Editing a minibinder against a metallo-beta-lactamase domain

A helical proline, beside a hydrophobic patch edged with charged residues, marks the site on this target, a metallo-beta-lactamase domain-containing protein from Actinomycetes. Every structure and binding effect here comes from a prediction model, not from measurement.

Target sequence: MTTETDTDTDTDTDTDTGTGTGTLSLRRLGWAGVEIQLGDTRLLIDALENVAPLEPVLGPPKRPLPPIEAPAGTHALITHLHPDHYDRELLTRLAASGTIGCHASIAPDLAKDGIEAVAQELGQARRIGPLTVTPVTSLDWRGSDSYQVAWVVEGAGTRVIHCGDTMWHGNWWQIAREHGPFDVAFLPVNGVIARFEGYDATVPVTLTPEQAVEAAAVLGASAACAIHYELFNNPPTYTEQSDIPQRFGAAARLRGITAHLVTDGAAIPLPAPRGVVDDTGDSQGSA

Starting binder: MTVDEIMADEEFLSNFTEEQRQLLQRLYDAGIYSAALKYLYKAYEKDLDLANEFMEYLERYFGR

Here is the predicted structure of the unmutated complex.
Amino acid sequence: MTTETDTDTDTDTDTDTGTGTGTLSLRRLGWAGVEIQLGDTRLLIDALENVAPLEPVLGPPKRPLPPIEAPAGTHALITHLHPDHYDRELLTRLAASGTIGCHASIAPDLAKDGIEAVAQELGQARRIGPLTVTPVTSLDWRGSDSYQVAWVVEGAGTRVIHCGDTMWHGNWWQIAREHGPFDVAFLPVNGVIARFEGYDATVPVTLTPEQAVEAAAVLGASAACAIHYELFNNPPTYTEQSDIPQRFGAAARLRGITAHLVTDGAAIPLPAPRGVVDDTGDSQGSA
Amino acid sequence: MTVDEIMADEEFLSNFTEEQRQLLQRLYDAGIYSAALKYLYKAYEKDLDLANEFMEYLERYFGR
């Protein structure tokens, strides 16, 4: 209800929202997890803390993940129900004081787990303080049997998309037309070949590094940030692509897209907010 | 404990639904998921709630 400060940017909305000033910041949490912060509003997407139960399926994790620091009122979204994107104990903890968002089709599954989620349909925007979040098309390898969304997040003139662990699909240009352009796209890059019960994939079930860069290009993203790589590899069950960082970087250079390969817990760079006049004369070919 | 012994333990298997047991049988027959079956059994030995949680993990990855 109250604004705490308003220096020269957003109008603040009340309660647990931030001041409406400042810039949106991004941080990689680990695996597919991303943190988005604007003012006092913190939002996590596909946050993962507990990797030990994943090992029998995905293989031993190559490193521990940082503990998730989540002050009261932290919000979360998930792209889908796979346990490497849906840490039930973490989300139960967050739901005590923040909201949990998901696509409407999986809200009953969260309710069965004791999590009362805010359900959204594709294209249905919702405000979380100064942020707007919108689920859009994504594609799990199991199609409608394992429904997945991507999350568009917008605030303070910054727009990002989190694509979960999608396969290549035919909706990139439509997403770009309806929701783009993006400052950053978070894209899976490990191009997994999976041998799951009843299904032996001969094609990648998540984007390869080259496919991720192509998706970023079609989305009109200024930068592509790699997620979902180099934590798990378990041949023949779960076999990730080789040489992922080099291939991602090379593909991004060929397409003129800034590539982010950031370590767990590190800040993810943002370009200047759109509409900001650059009067320093810098041409920042910093990529 | 071997996966053959795990799949022969009727008390263990009785804790799961028919669909869950069918999934476990398919994982066993595939021959490449012994680590997952052994993990489930170790969880069961500690706490049935842990076993049920891991069974849900398996269903999320492998179920229909």

Each step edits the template, the best design so far. Residues belong to the binder unless marked as the target's.

Step 1. What does A36L+R60H+R64Y do? A36 rests on target P56, R60 engages target L81, H82, R142 and D113, and R64 grazes the surface.

Prediction: The variant ranks lower and has no reliable pose, leaving the cause open.

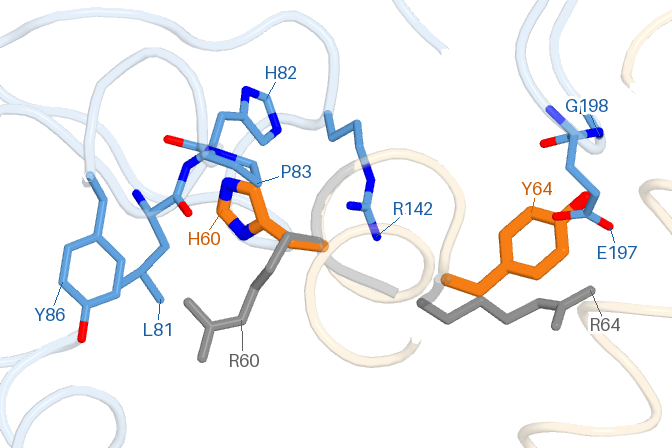
R60H+R64Y overlaid on the template's pose near target H82 and R142, with old side chains gray, new ones orange and target residues blue. The close-ups each come from a single predicted structure, whose polar contacts are dashed; the text goes by what most predictions agree on, which may be fewer bonds.

Step 2. How does I32Q+E56D+F62M fare? Loop residue I32 touches target P236. In helix 5, E56 lies near the like-charged target D113, and F62 contacts target V57, F196 and E197.

Prediction: Computed binding goes down. Placement is uncertain, but nonpolar packing may suffer.

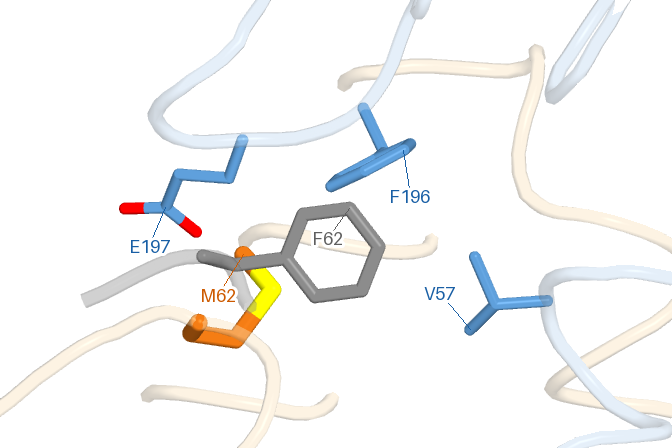
F62M beside target V57, F196 and E197.

Step 3. What follows from Y33Q+Y39M+R60W? Loop residue Y33 hydrogen-bonds to the target's R195 backbone, Y39 meets target P56, and R60 forms a salt bridge with target D113.

Prediction: The predicted effect is negative. Without a dependable pose, no single edit can be blamed.

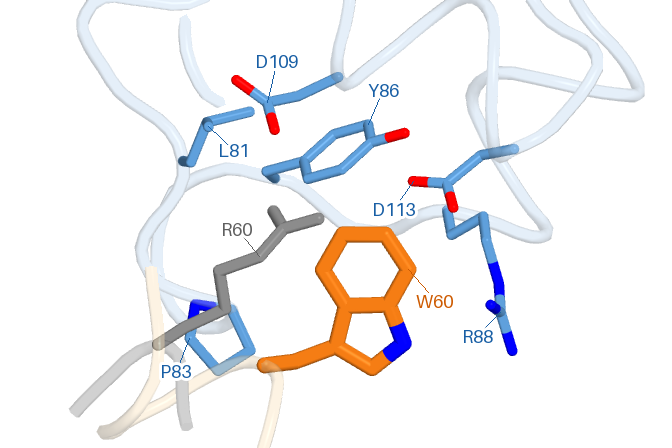
R60W near target L81, P83 and D113.

Step 4. What about A36K+R60E, which puts a charge against target P56 and reverses the one facing target D113?

Prediction: The pair is predicted to be harmful. Its contacts are unclear, though lysine may crowd the proline where alanine fits.

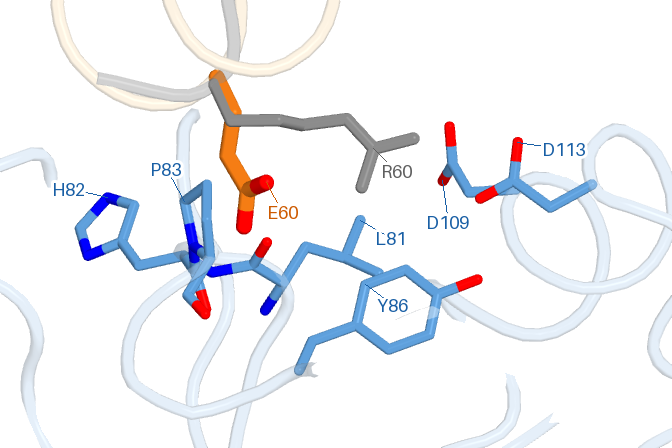
R60E overlaid on the template's pose near target L81 and D113.

Step 5. Where does Y33F+E56K+Y61R rank? Y33 bonds to target R195, E56 neighbors target D113, and Y61 contacts target V57, L58, H82 and P83 while bonding to target D84.

Prediction: It ranks lower, with no settled placement. Arginine may suit this largely nonpolar patch poorly, and F33 lacks a hydroxyl for bonding.

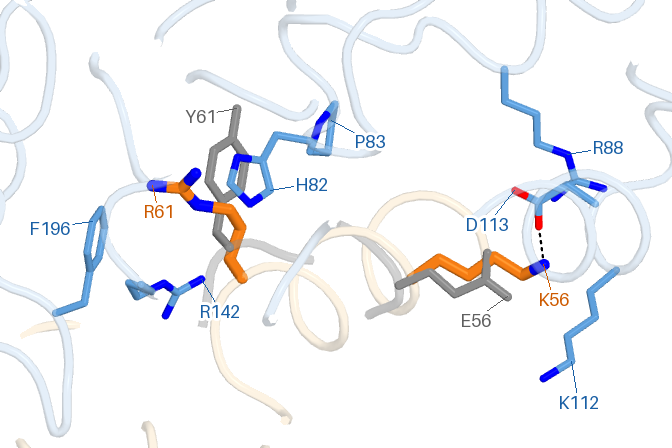
Y61R+E56K near target H82, P83 and D113.

Step 6. What does A35K+E53S do? A35, in helix 4, grazes target P56, and E53 sits near the like-charged target E89.

Prediction: The modelled interface improves greatly, and this becomes the template. K35 hydrogen-bonds to the target's P235 backbone, while S53 brushes target P53. The pose shifts, bringing Y39 against target E55 and P60 and parting R60 from target D113. The new bond and reduced repulsion may both contribute.

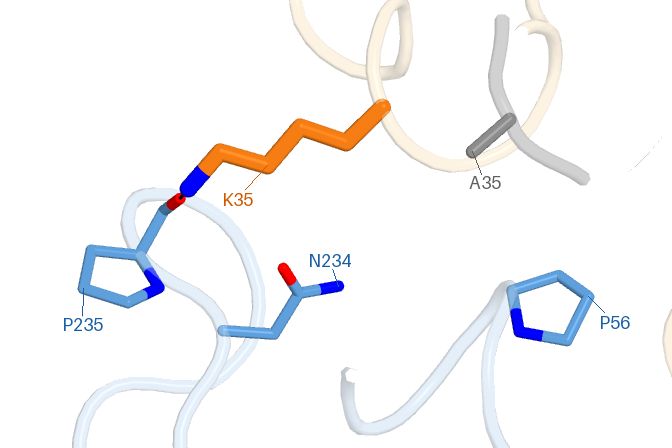
A35K beside target P56, N234 and P235.

Step 7. How does Y39H+F54L+Y57M compare? Y39 covers target E55, P56 and P60; F54 covers target A52, P53, E55 and P56; Y57 meets target P53, L54 and P83.

Prediction: Computed binding goes down sharply. M57 keeps the same partners, but H39 loses target P60, L54 retains only target P56, and K35 loses its bond. Broad aromatic rings at 39 and 54 probably cover this proline-rich surface better.

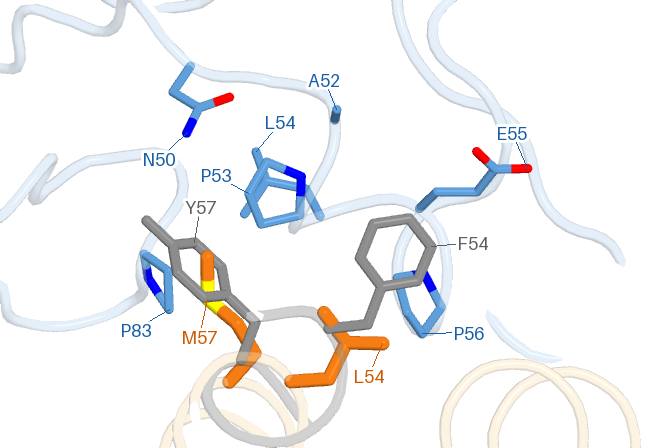
Y57M+F54L near target P53, P56 and P83.

Step 8. What happens with K35W+G63K? K35 bonds to target P235, while G63, in the tail, has no lasting contact.

Prediction: The predicted effect is strongly negative, and the pose is unreliable. Losing lysine's amine or glycine's flexibility could be responsible.

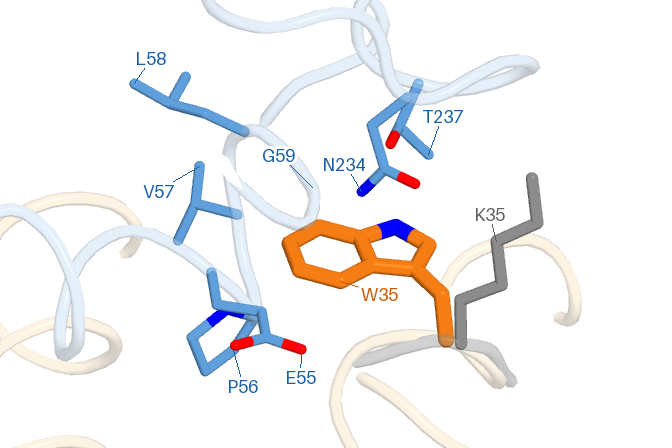
K35W overlaid on the template's pose near target P56 and N234.

Step 9. What comes of Y33M+Y61F? Y33 bonds to the target backbone at R195 and E197, and Y61 bonds to target D84 from within the hydrophobic patch.

Prediction: The modelled interface deteriorates greatly. M33 trades its bonds for contact with target V57, F61 stays in the patch without the bond to target D84, and K35 releases target P235. Weaker anchoring to the target's loops is a plausible cause.

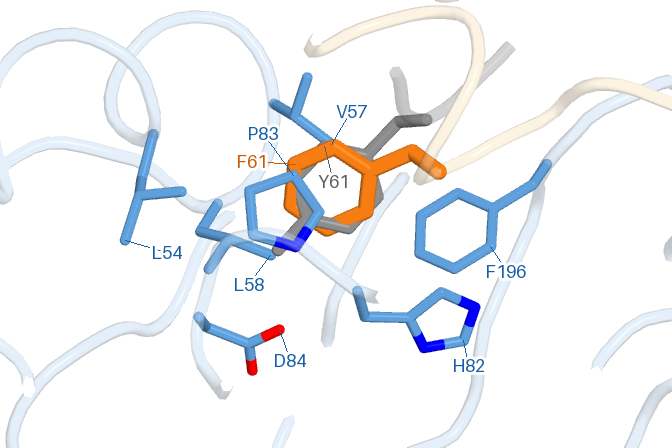
Y61F among target V57, P83 and D84.

Step 10. How does Y33I+E56D+Y57F fare? Y33 bonds to target R195 and E197, E56 forms a salt bridge with target R88, and Y57 touches target P53, L54 and P83.

Prediction: It ranks far lower. No trustworthy pose emerges, though isoleucine's inability to make side-chain hydrogen bonds may matter.

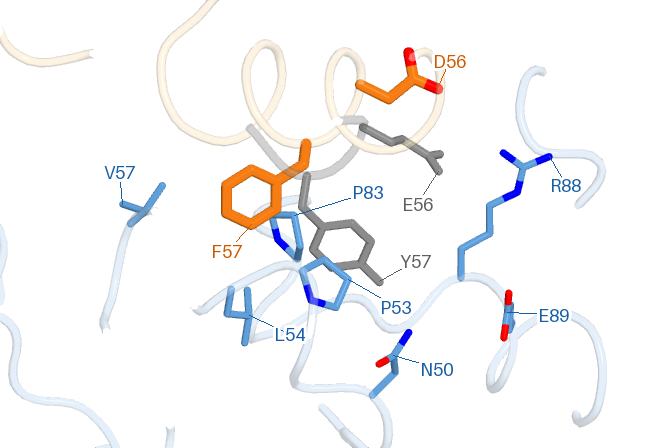
Y57F+E56D near target P53, P83 and R88.

Step 11. What does K35R+F62I do, given that K35 bonds to target P235 and F62 lies against target V57 and F196?

Prediction: The pair is predicted to be very harmful, with uncertain placement. Charge and hydrophobicity are preserved, so shape probably matters at one or both positions.

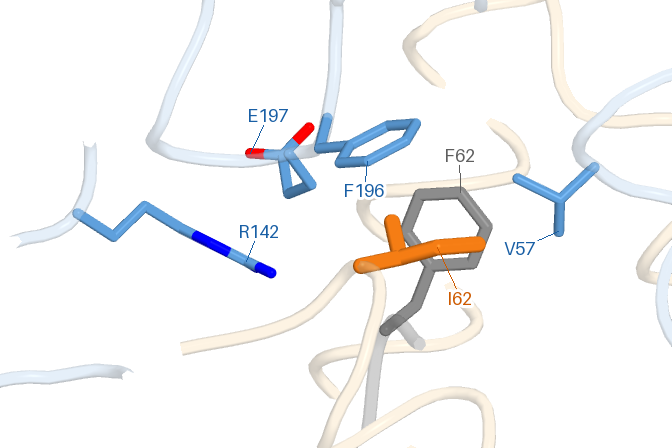
F62I beside target V57 and F196.

Step 12. What about E56D+R60Y+Y61Q? E56 pairs with target R88, R60 meets target P83 and Y86, and Y61 spans target L54, V57, H82, P83 and F196.

Prediction: Computed binding goes down. D56 loses the salt bridge, Y60 touches target H82 and P83, and Q61 keeps only target V57 and F196. Shorter reach at 56 and thinner packing at 61 are likely costs.

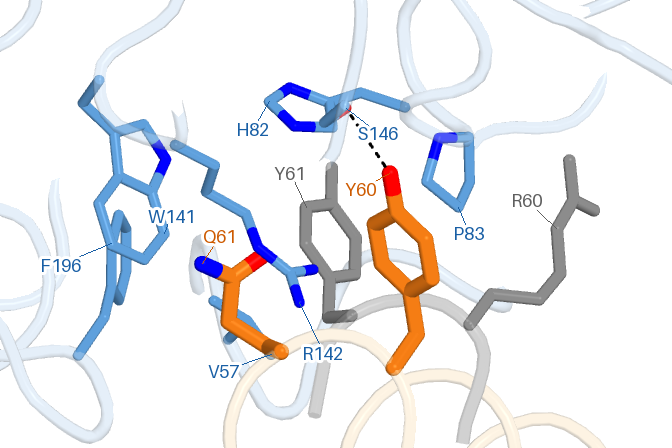
Y61Q+R60Y near target V57, H82, P83 and F196.

Step 13. Where does R26N+S53M+Y57A rank? R26, in helix 3, grazes target E197, S53 brushes target P53, and Y57 contacts target P53, L54 and P83.

Prediction: The variant ranks much lower. N26 stays peripheral, while M53 and A57 each touch only target P53. Alanine seems too small to bridge the target's helix and neighboring loop.

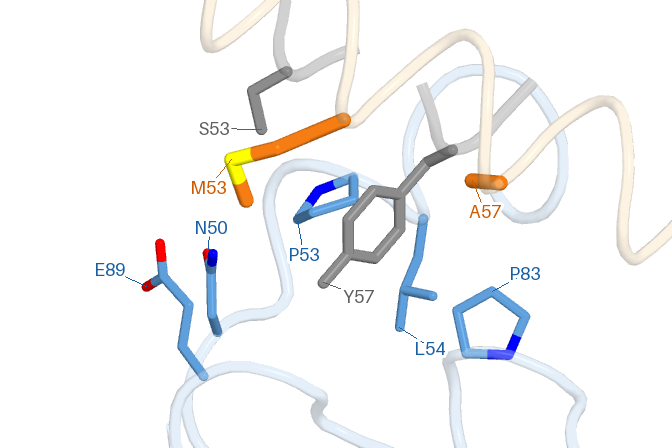
Y57A+S53M near target P53, L54 and P83.

Step 14. What follows from S53D+Y57V+Y61F? Along one face of helix 5, S53 brushes target P53, Y57 reaches target P53, L54 and P83, and Y61 bonds to target D84.

Prediction: Computed binding goes up greatly, making this the template. D53 settles against target P53, V57 keeps tyrosine's three partners, and F61 contacts target V57, H82, P83 and F196 without the bond to target D84. Compact nonpolar groups may fit this patch better, though no edit is isolated. Y61F also appears in step 9, which points suspicion there toward Y33M.

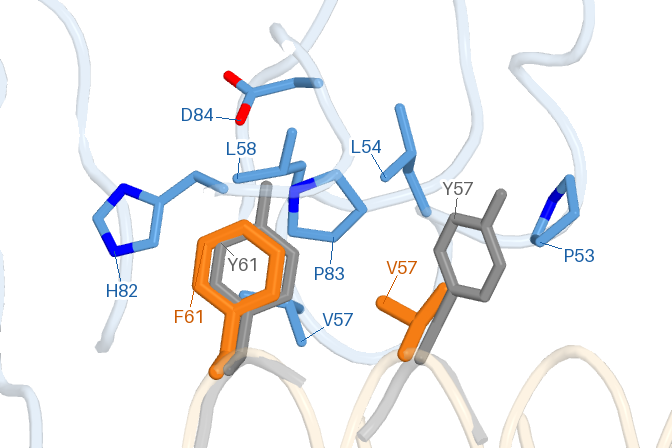
Y61F+Y57V among target L54, V57, H82 and P83.

Step 15. How does D53S+R60F compare? D53 touches target P53, and R60 bonds to the target backbone at L81 and Y86.

Prediction: The pair is predicted to be harmless, ranking about level, and the template stays. S53 keeps its contact, and F60 lies against target L81, H82 and P83, perhaps offsetting the lost bonds.

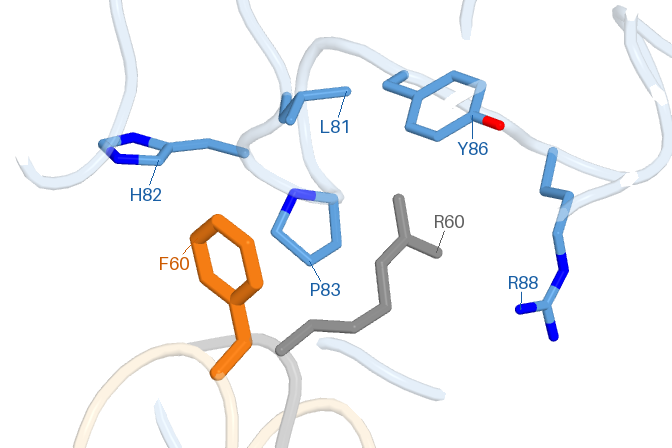
R60F beside target L81, H82 and P83.

Step 16. What does Y39R+R60H+F61Y do? Y39 covers target E55, P56 and P60, R60 bonds to target L81 and Y86, and F61 occupies the hydrophobic patch.

Prediction: Computed binding is essentially unchanged, so the template stands. R39, H60 and Y61 hydrogen-bond to the target's N234, H82 and D84, respectively. These gains may balance the loss of R60's bonds and some packing.

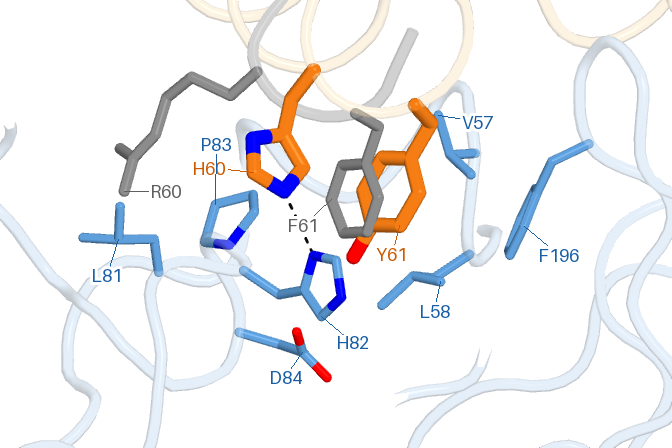
F61Y+R60H near target H82, P83 and D84.

The best design comes from step 14, carries A35K+E53D+Y57V+Y61F, and ranks far higher than the start, with a confidently predicted interface.

Final binder: MTVDEIMADEEFLSNFTEEQRQLLQRLYDAGIYSKALKYLYKAYEKDLDLANDFMEVLERFFGR

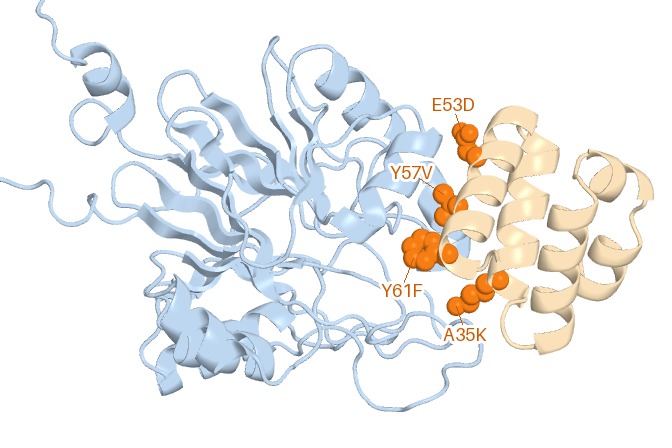
The final complex, with the target pale blue, the binder pale orange and side chains differing from the start as orange spheres.

The predictions favor a nonpolar core: aromatics at 39 and 54 and a small A36 around target P56, a compact hydrophobe such as valine at 57, phenylalanine or tyrosine at 61, and phenylalanine at 62 against target V57 and F196. Around it, they favor Y33 and K35 bonding to the target's loop backbones and E56 reaching target R88. Position 53 accepts serine or aspartate, and in the best design's setting, 60 tolerates phenylalanine or histidine and 39 tolerates arginine.

Because the edits come in groups, these preferences are inferences. The predictions argue against replacing Y33, K35, F54 or F62, shortening E56, shrinking 57 to alanine, or putting a flexible polar side chain at 61.